Mutating a nanobody against a molybdopterin synthase sulfur carrier subunit

The target is the molybdopterin synthase sulfur carrier subunit from Verrucomicrobiota.

Target sequence: MQITILYFAQLAELAGKTEEQRHVDSSSVEQLYHSLKEDYTFPHSFDAIQVAINHELTPEGRPLQDGDTLTFLPPMTGG

Starting nanobody, numbered sequentially: DVQLVESGGGLVQPGGSLRLSCAASESIFRGNYMAWYRQGPGEQRELVAVITDEGIEFYADSVKGRFTISRDNAKNMVYLLMSNLRPEDTAVYYCNRLNGEPWGQGTQVTVSS

The two are predicted to dock like this:
């Protein structure tokens, strides 16, 4: 499935982009975050990240669907 | 010093409206994403809305289309305009920077006929 990913704050700086499209085989938001964390060296664990899908806050994340816009909002505190 | 002061809560009938206000210290507010949370009786605190420092808004499904978050960067203020209130919206409402600590006292919203 094809997912649009929006990066904000420190995550955009680390990824070097504010938007990215990815083809993913899993509908798991957590698995996708782990892959991105490895690729871009994001410092936050998944449970410290607030997820939004299509601009709707989804604290546990729902299964991804083709064409979803996925947003990761990092914590604004230094820890 | 760190200050978060929520206000504007009260008792309203179902279908009513309230506007909550949050005064935040500059250290909490400036450059940060701000958020409203709520905690109902016996429940965990849940995230209701987020507004980025550039004004992009995100909402929980339960309040989408009924609540509006806004901010005044000159005054370090965050607002939550609540419309078409339901009994399920009854909670203590808190503001903070996204995933921040510490917490203010909150403001009680009670929706009852």
């Amino acid at each position: 499935m094809q997912i649009t990913i929006l990066y904000f704050a420190q995550l955009a700086e680390l990824a070097g982009k504010t938007e990215e499209q990815r083809h993913v085989d899993s509908s798991s938001v957590e698995q996708l975050y782990h892959s991105l964390k490895e690729d871009y060296t994001f410092p936050h664990s998944f449970d410290a990240i607030q997820v939004a899908i299509n601009h709707e806050l989804t604290p546990e994340g729902r299964p991804l669907q083709d064409g979803d816009t996925l947003t990761f909002l990092p914590p604004m505190t230094g820890g | 010093d760190v200050q978060l002061v929520e206000s504007g809560g009260g008792l309203v009938q179902p279908g009513g409206s309230l506007r909550l206000s949050c005064a935040a210290s500059e250290s909490i507010f400036r450059g940060n994403y701000m958020a409203w949370y709520r905690q109902g009786p016996g429940e965990q605190r849940e995230l209701v809305a987020v507004i980025t420092d550039e004004g992009i808004e995100f909402y929980a499904d339960s309040v989408k289309g009924r609540f509006t978050i806004s901010r005044d960067n000159a005054k370090n203020m965050v607002y939550l305009l609540m419309s078409n209130l339901r009994p399920e919206d009854t909670a203590v409402y808190y503001c903070n920077r996204l995933n921040g600590e510490p917490w203010g006292q909150g403001t009680q919203v009670t929706v009852s006929s």

Nothing here is measured in a laboratory: every structure and every effect on binding is a computed prediction.

The first variant carries Y33F and N99S, and the predicted verdict on binding is improvement. In CDR1, Phe33 keeps the tyrosine's contacts with target Phe8, Ala9, Leu73 and Met76, a nonpolar patch with little apparent use for a hydroxyl. In CDR3, Ser99 still touches target Pro75 but gives up the asparagine's hydrogen bond to the Ala48 backbone. Binder Val50 and Arg97 gain contacts with target Leu73 and Met76, respectively. Neither mutation can be credited alone, and both pass into the current lead.

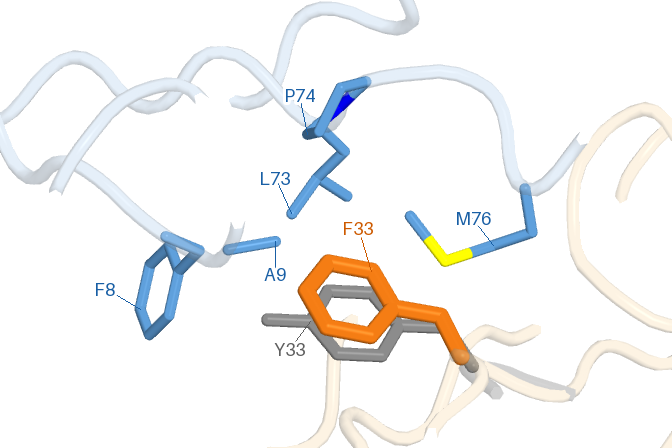
Y33F beside target Phe8, Ala9, Leu73, Pro74 and Met76, with the old side chain gray, the new one orange and target residues blue. The close-ups each come from a single predicted structure, whose polar contacts are dashed; the text follows the consensus of the predictions, so the two can differ.

With R97P and G100A in CDR3, predicted affinity holds. Pro97 still lies against target Met76 and forms a backbone hydrogen bond with it, while position 100 makes no steady contact. Binder Leu98, however, loses its own bond to Met76 and its contact with target Leu73. Gains and losses seem to cancel, and the lead is unchanged.

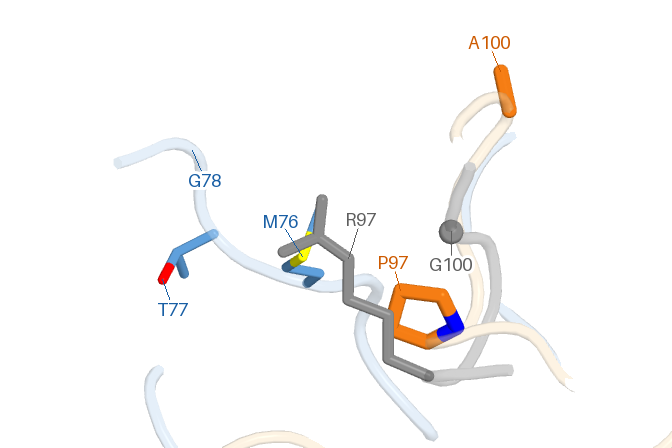
R97P and G100A near target Met76, Thr77 and Gly78.

The E57D and L98S variant is built next from the current lead and is predicted to be a far weaker binder. No reliable complex emerges. Binder Glu57 only grazes target His55, whereas Leu98 rests on target Gln50 and Leu73, so losing the leucine's nonpolar bulk is the likelier cause.

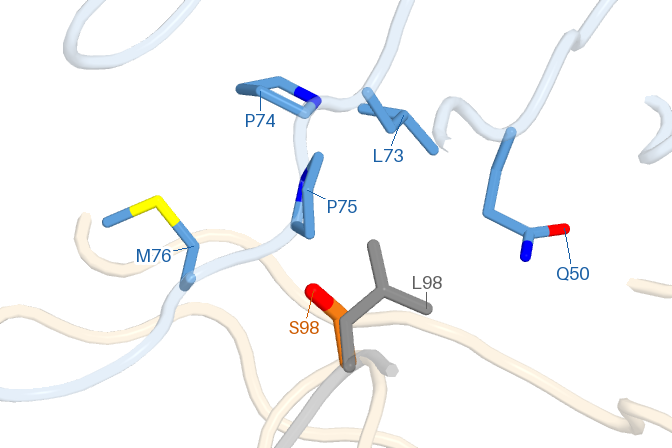
L98S near target Gln50, Leu73, Pro74, Pro75 and Met76.

Consider Y59R with L98F. Relative to the current lead, predicted affinity is lowered. In CDR2, Arg59 keeps the backbone hydrogen bond to target Leu57 and adds one to His55. Phe98 reaches target Gln50, Leu73 and Met76 but lacks the leucine's backbone bond to Met76, and binder Arg97 also loses touch with that methionine. The ring may be displacing CDR3, and the pair is discarded.

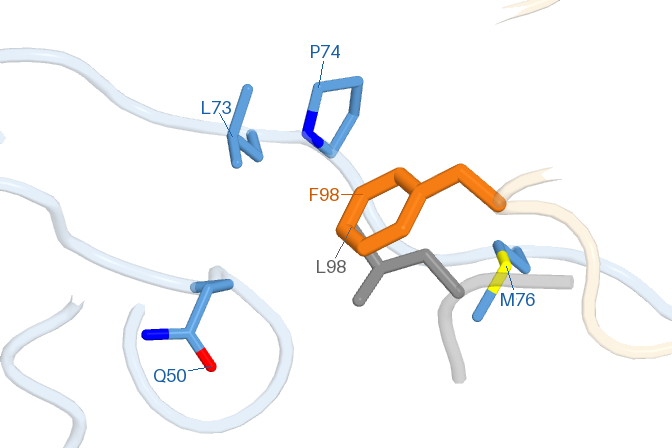
L98F near target Gln50, Leu73, Pro74 and Met76.

For Y59H with L98Y, the computed verdict is that binding worsens. His59 bonds to the target backbone just as Arg59 does. Tyr98 hydrogen-bonds to the backbone of target Leu73 but gives up the Gln50 contact and the Met76 bond, while binder Phe33 leaves target Ala9. Again, new hydrogen bonds apparently fail to offset an aromatic ring at 98, though position 59 may share the blame.

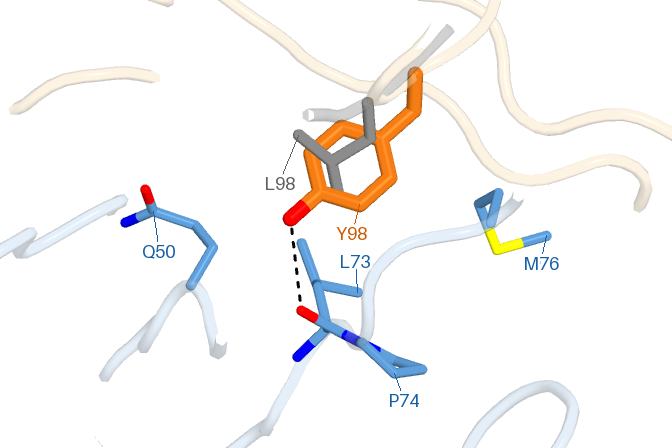
L98Y near target Gln50, Leu73, Pro74 and Met76.

As a result of F33Y and F58N, predicted affinity falls sharply, and the model cannot place the binder with confidence. Tyr33 is tolerated in the starting design, so suspicion falls on Asn58. The lead's Phe58, in CDR2, spans target Phe8, Ala52, His55, Leu57, Thr71 and Leu73, a surface that a small polar amide could hardly cover.

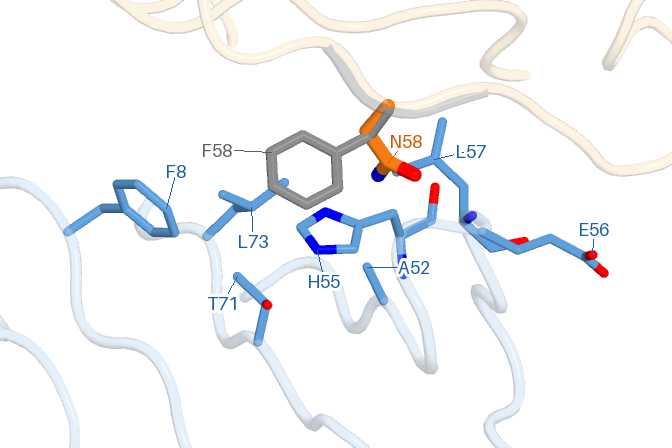
F58N, overlaid on the lead's pose, near target Phe8, Ala52, His55, Glu56, Leu57, Thr71 and Leu73.

The V50K and I56V variant, made from the same lead, is expected to bind much more weakly. It has no dependable docked structure. In the lead's CDR2, Val50 meets target Leu57 and Leu73, and Ile56 meets Phe8. Lysine would bring a charge between leucines, probably a greater cost than shortening the isoleucine.

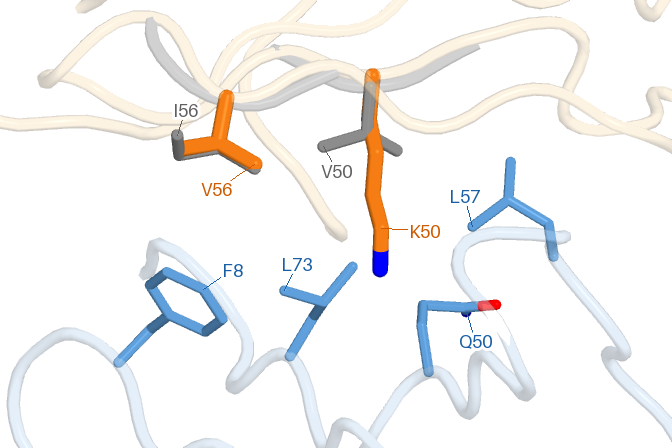
V50K and I56V, overlaid on the lead's pose, near target Phe8, Gln50, Leu57 and Leu73.

Consider F33L together with R97P. Predicted affinity is raised. Of the phenylalanine's target contacts, Leu33 keeps only Leu73, and Pro97 again bonds to the backbone of target Met76. Binder Ile28 gains Met76, while Leu98 trades target Gln50 and its Met76 bond for Pro74 and Pro75. Since R97P brings no gain alongside G100A, the smaller residue at 33 may be what lets the loops settle, although it is not tested alone. This variant becomes the current lead.

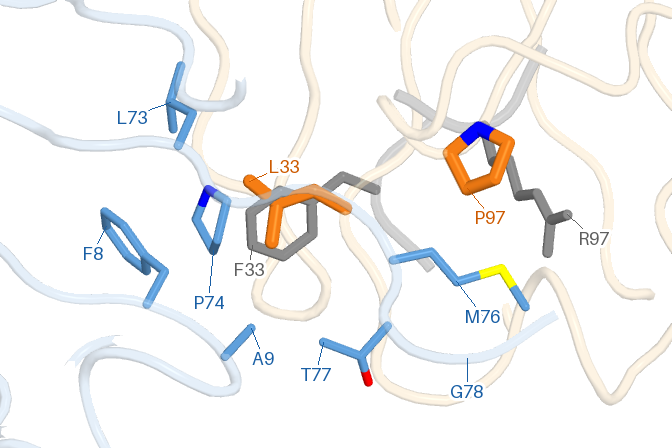
F33L and R97P near target Phe8, Ala9, Leu73, Pro74, Met76, Thr77 and Gly78.

For L98T alone, the predicted verdict is much worse binding. Threonine hydrogen-bonds to the backbone of target Pro74 but loses the leucine's packing against Leu73, Pro74 and Pro75. This single mutation suggests that nonpolar contact here is worth far more than a polar bond.

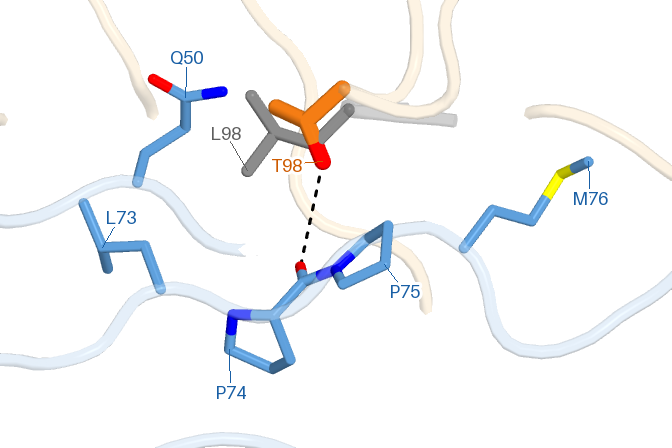
L98T near target Gln50, Leu73, Pro74, Pro75 and Met76.

As a result of E54V in CDR2, predicted affinity increases. The glutamate only brushes target Phe8, whereas valine sits against it, plausibly because a nonpolar side chain suits an aromatic ring better than a carboxylate does. Binder Leu33 also gains target Pro74, and binder Asp53 gains target Ala9. Val54 joins the current lead.

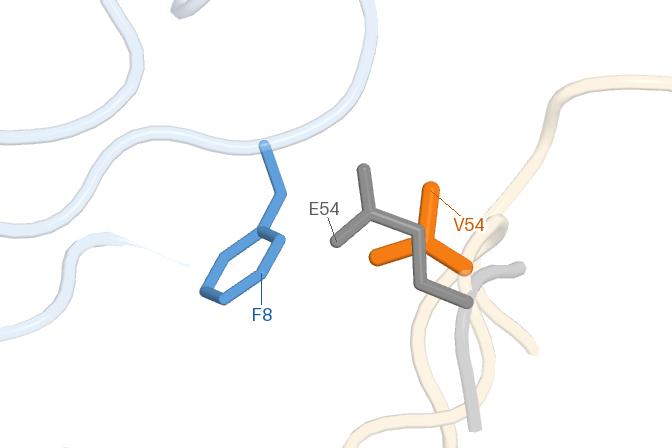
E54V beside target Phe8.

The D53M and F58L variant is derived from this lead and is computed to be by far the weaker binder. Its binding geometry is uncertain. The mutations replace Asp53, which touches target Ala9, and the broad Phe58 ring. Leucine is nonpolar but may be too small to stand in for that ring, though Met53 could also be responsible.

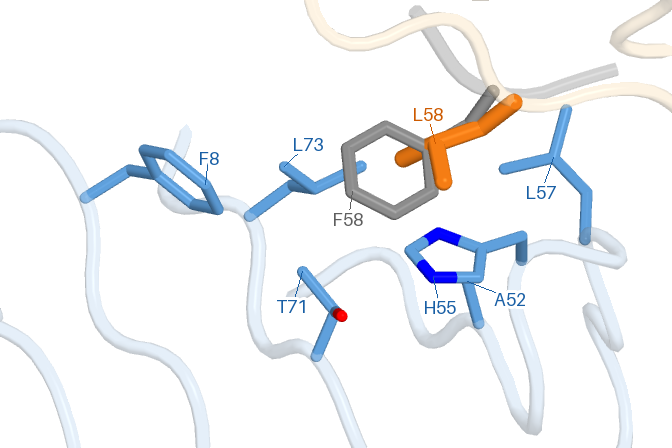
F58L near target Phe8, Ala52, His55, Leu57, Thr71 and Leu73.

Consider V54K with L98W. Predicted affinity is greatly lowered, and no convincing complex forms. Lys54 would return a charge to the vicinity of target Phe8, and Trp98 may be too bulky for the leucine's place against target Leu73, Pro74 and Pro75. Either could account for the loss.

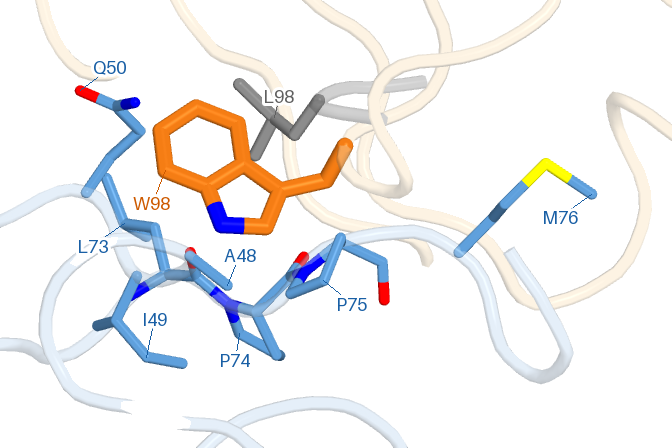
L98W, overlaid on the lead's pose, near target Ala48, Ile49, Gln50, Leu73, Pro74, Pro75 and Met76.

For N32Q with L98S, the computed verdict is far poorer binding. In CDR1, Gln32 loses the asparagine's contact with target Met76, while Ser98 touches Met76 in place of Leu73 and the prolines. The binder shifts: its Tyr37 and Trp103 reach target Met76 and Gly78, and its Pro97 loses the backbone bond. As with threonine, a small polar residue at 98 seems unable to anchor the loop.

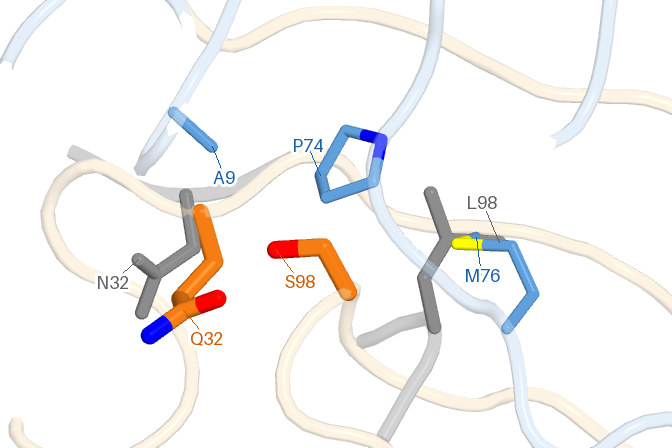
L98S and N32Q near target Ala9, Pro74 and Met76, with the lead overlaid on the variant's pose.

With G31D and D53F, predicted affinity decreases steeply. Binder position 31 only skims target Ala9 before and after, and Phe53 loses the aspartate's contact with that alanine. Binder Val54 also leaves target Phe8, and Leu33 leaves Pro74. The larger side chains may disturb the shapes of CDR1 and CDR2, so added hydrophobicity is not enough in itself.

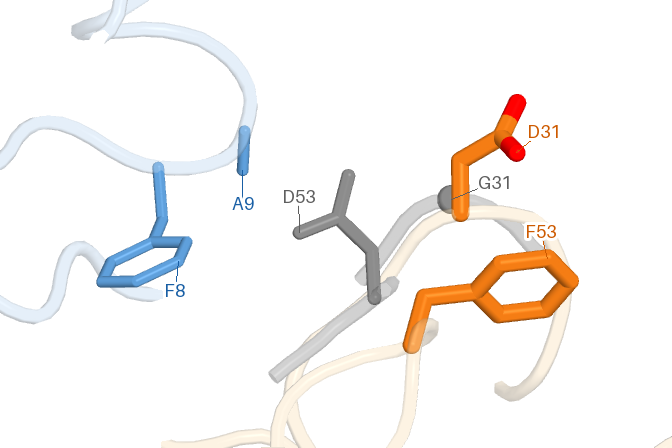
D53F and G31D near target Phe8 and Ala9.

The V54E and S99L variant, built from the current lead, is predicted to be the weaker binder. Leu99, like the serine, has only marginal contact with target Pro75 and Met76. Restoring Glu54 undoes the packing on target Phe8 and the accompanying gains at Ala9 and Pro74, so the reversion probably explains the decline.

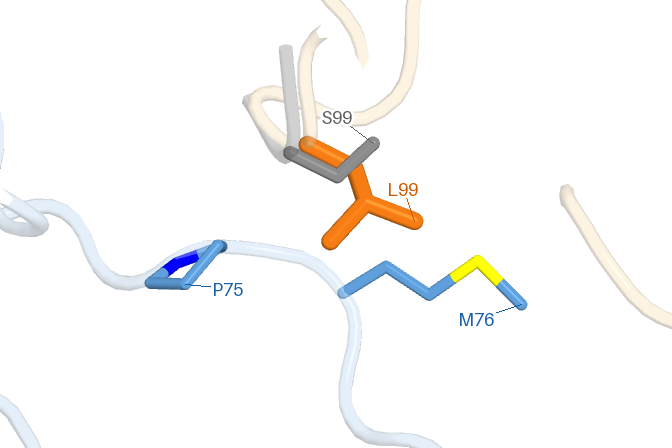
S99L near target Pro75 and Met76.

Consider V50F with Y59H. Predicted affinity drops a long way, leaving no trustworthy model of the complex. An earlier variant with His59 still docks and keeps its backbone bond to target Leu57. Phe50 is therefore the stronger suspect, perhaps crowding target Leu57 and Leu73 where valine fits.

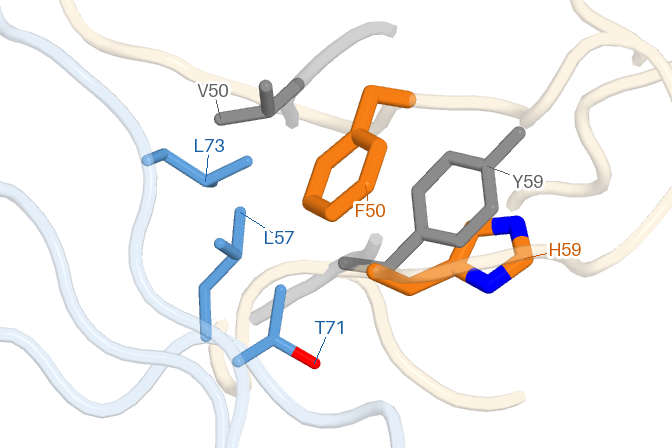
V50F and Y59H near target Leu57, Thr71 and Leu73.

For L98V, the predicted verdict is worse binding. Valine touches target Gln50 and Pro75 but no longer reaches Leu73 or Pro74. The penalty is smaller than for the similarly shaped threonine, suggesting that both nonpolar character and length matter. Leu98 stays.

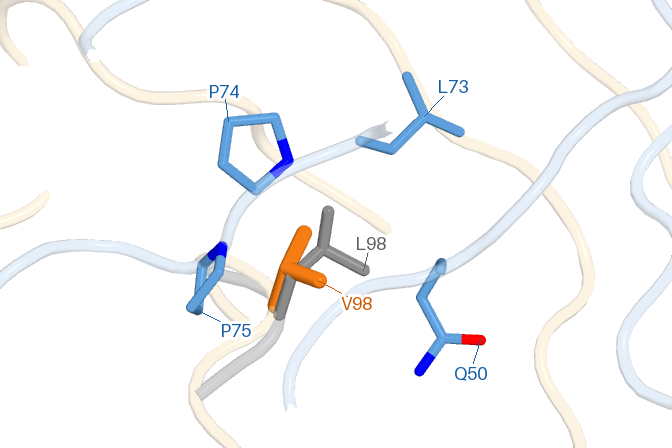
L98V near target Gln50, Leu73, Pro74 and Pro75.

The best design overall carries Y33L, E54V, R97P and N99S. It is predicted to bind far better than the starting nanobody, and its interface is modelled with confidence.

Final sequence: DVQLVESGGGLVQPGGSLRLSCAASESIFRGNLMAWYRQGPGEQRELVAVITDVGIEFYADSVKGRFTISRDNAKNMVYLLMSNLRPEDTAVYYCNPLSGEPWGQGTQVTVSS

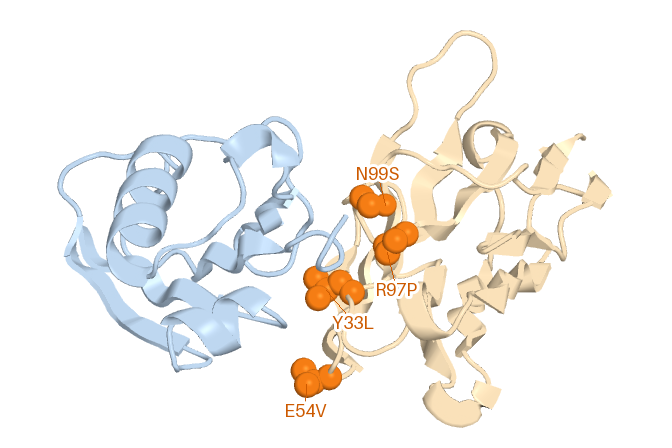
The final complex, with the target pale blue, the binder pale orange and side chains that differ from the start shown as orange spheres.

Against this target, the predictions favor closely fitted nonpolar side chains. Binder position 98 does best with leucine, lying on target Leu73, Pro74 and Pro75; every shorter, polar or aromatic replacement tried fares worse. Binder position 54 prefers valine to glutamate against target Phe8, beside Ile56. Evidence from paired mutations supports an aromatic Phe58 across the surface around target Leu57 and Leu73, a compact Val50 between those leucines, and Leu33 combined with Pro97, whose backbone bonds to target Met76.

Polar support comes from the backbone bond of binder Tyr59 to target Leu57 and an untested salt bridge from framework Lys64 to target Glu56. The predictions argue against charges beside the target's nonpolar patch, bulky rings at binder positions 50, 53 and 98, and trading good packing for an extra hydrogen bond.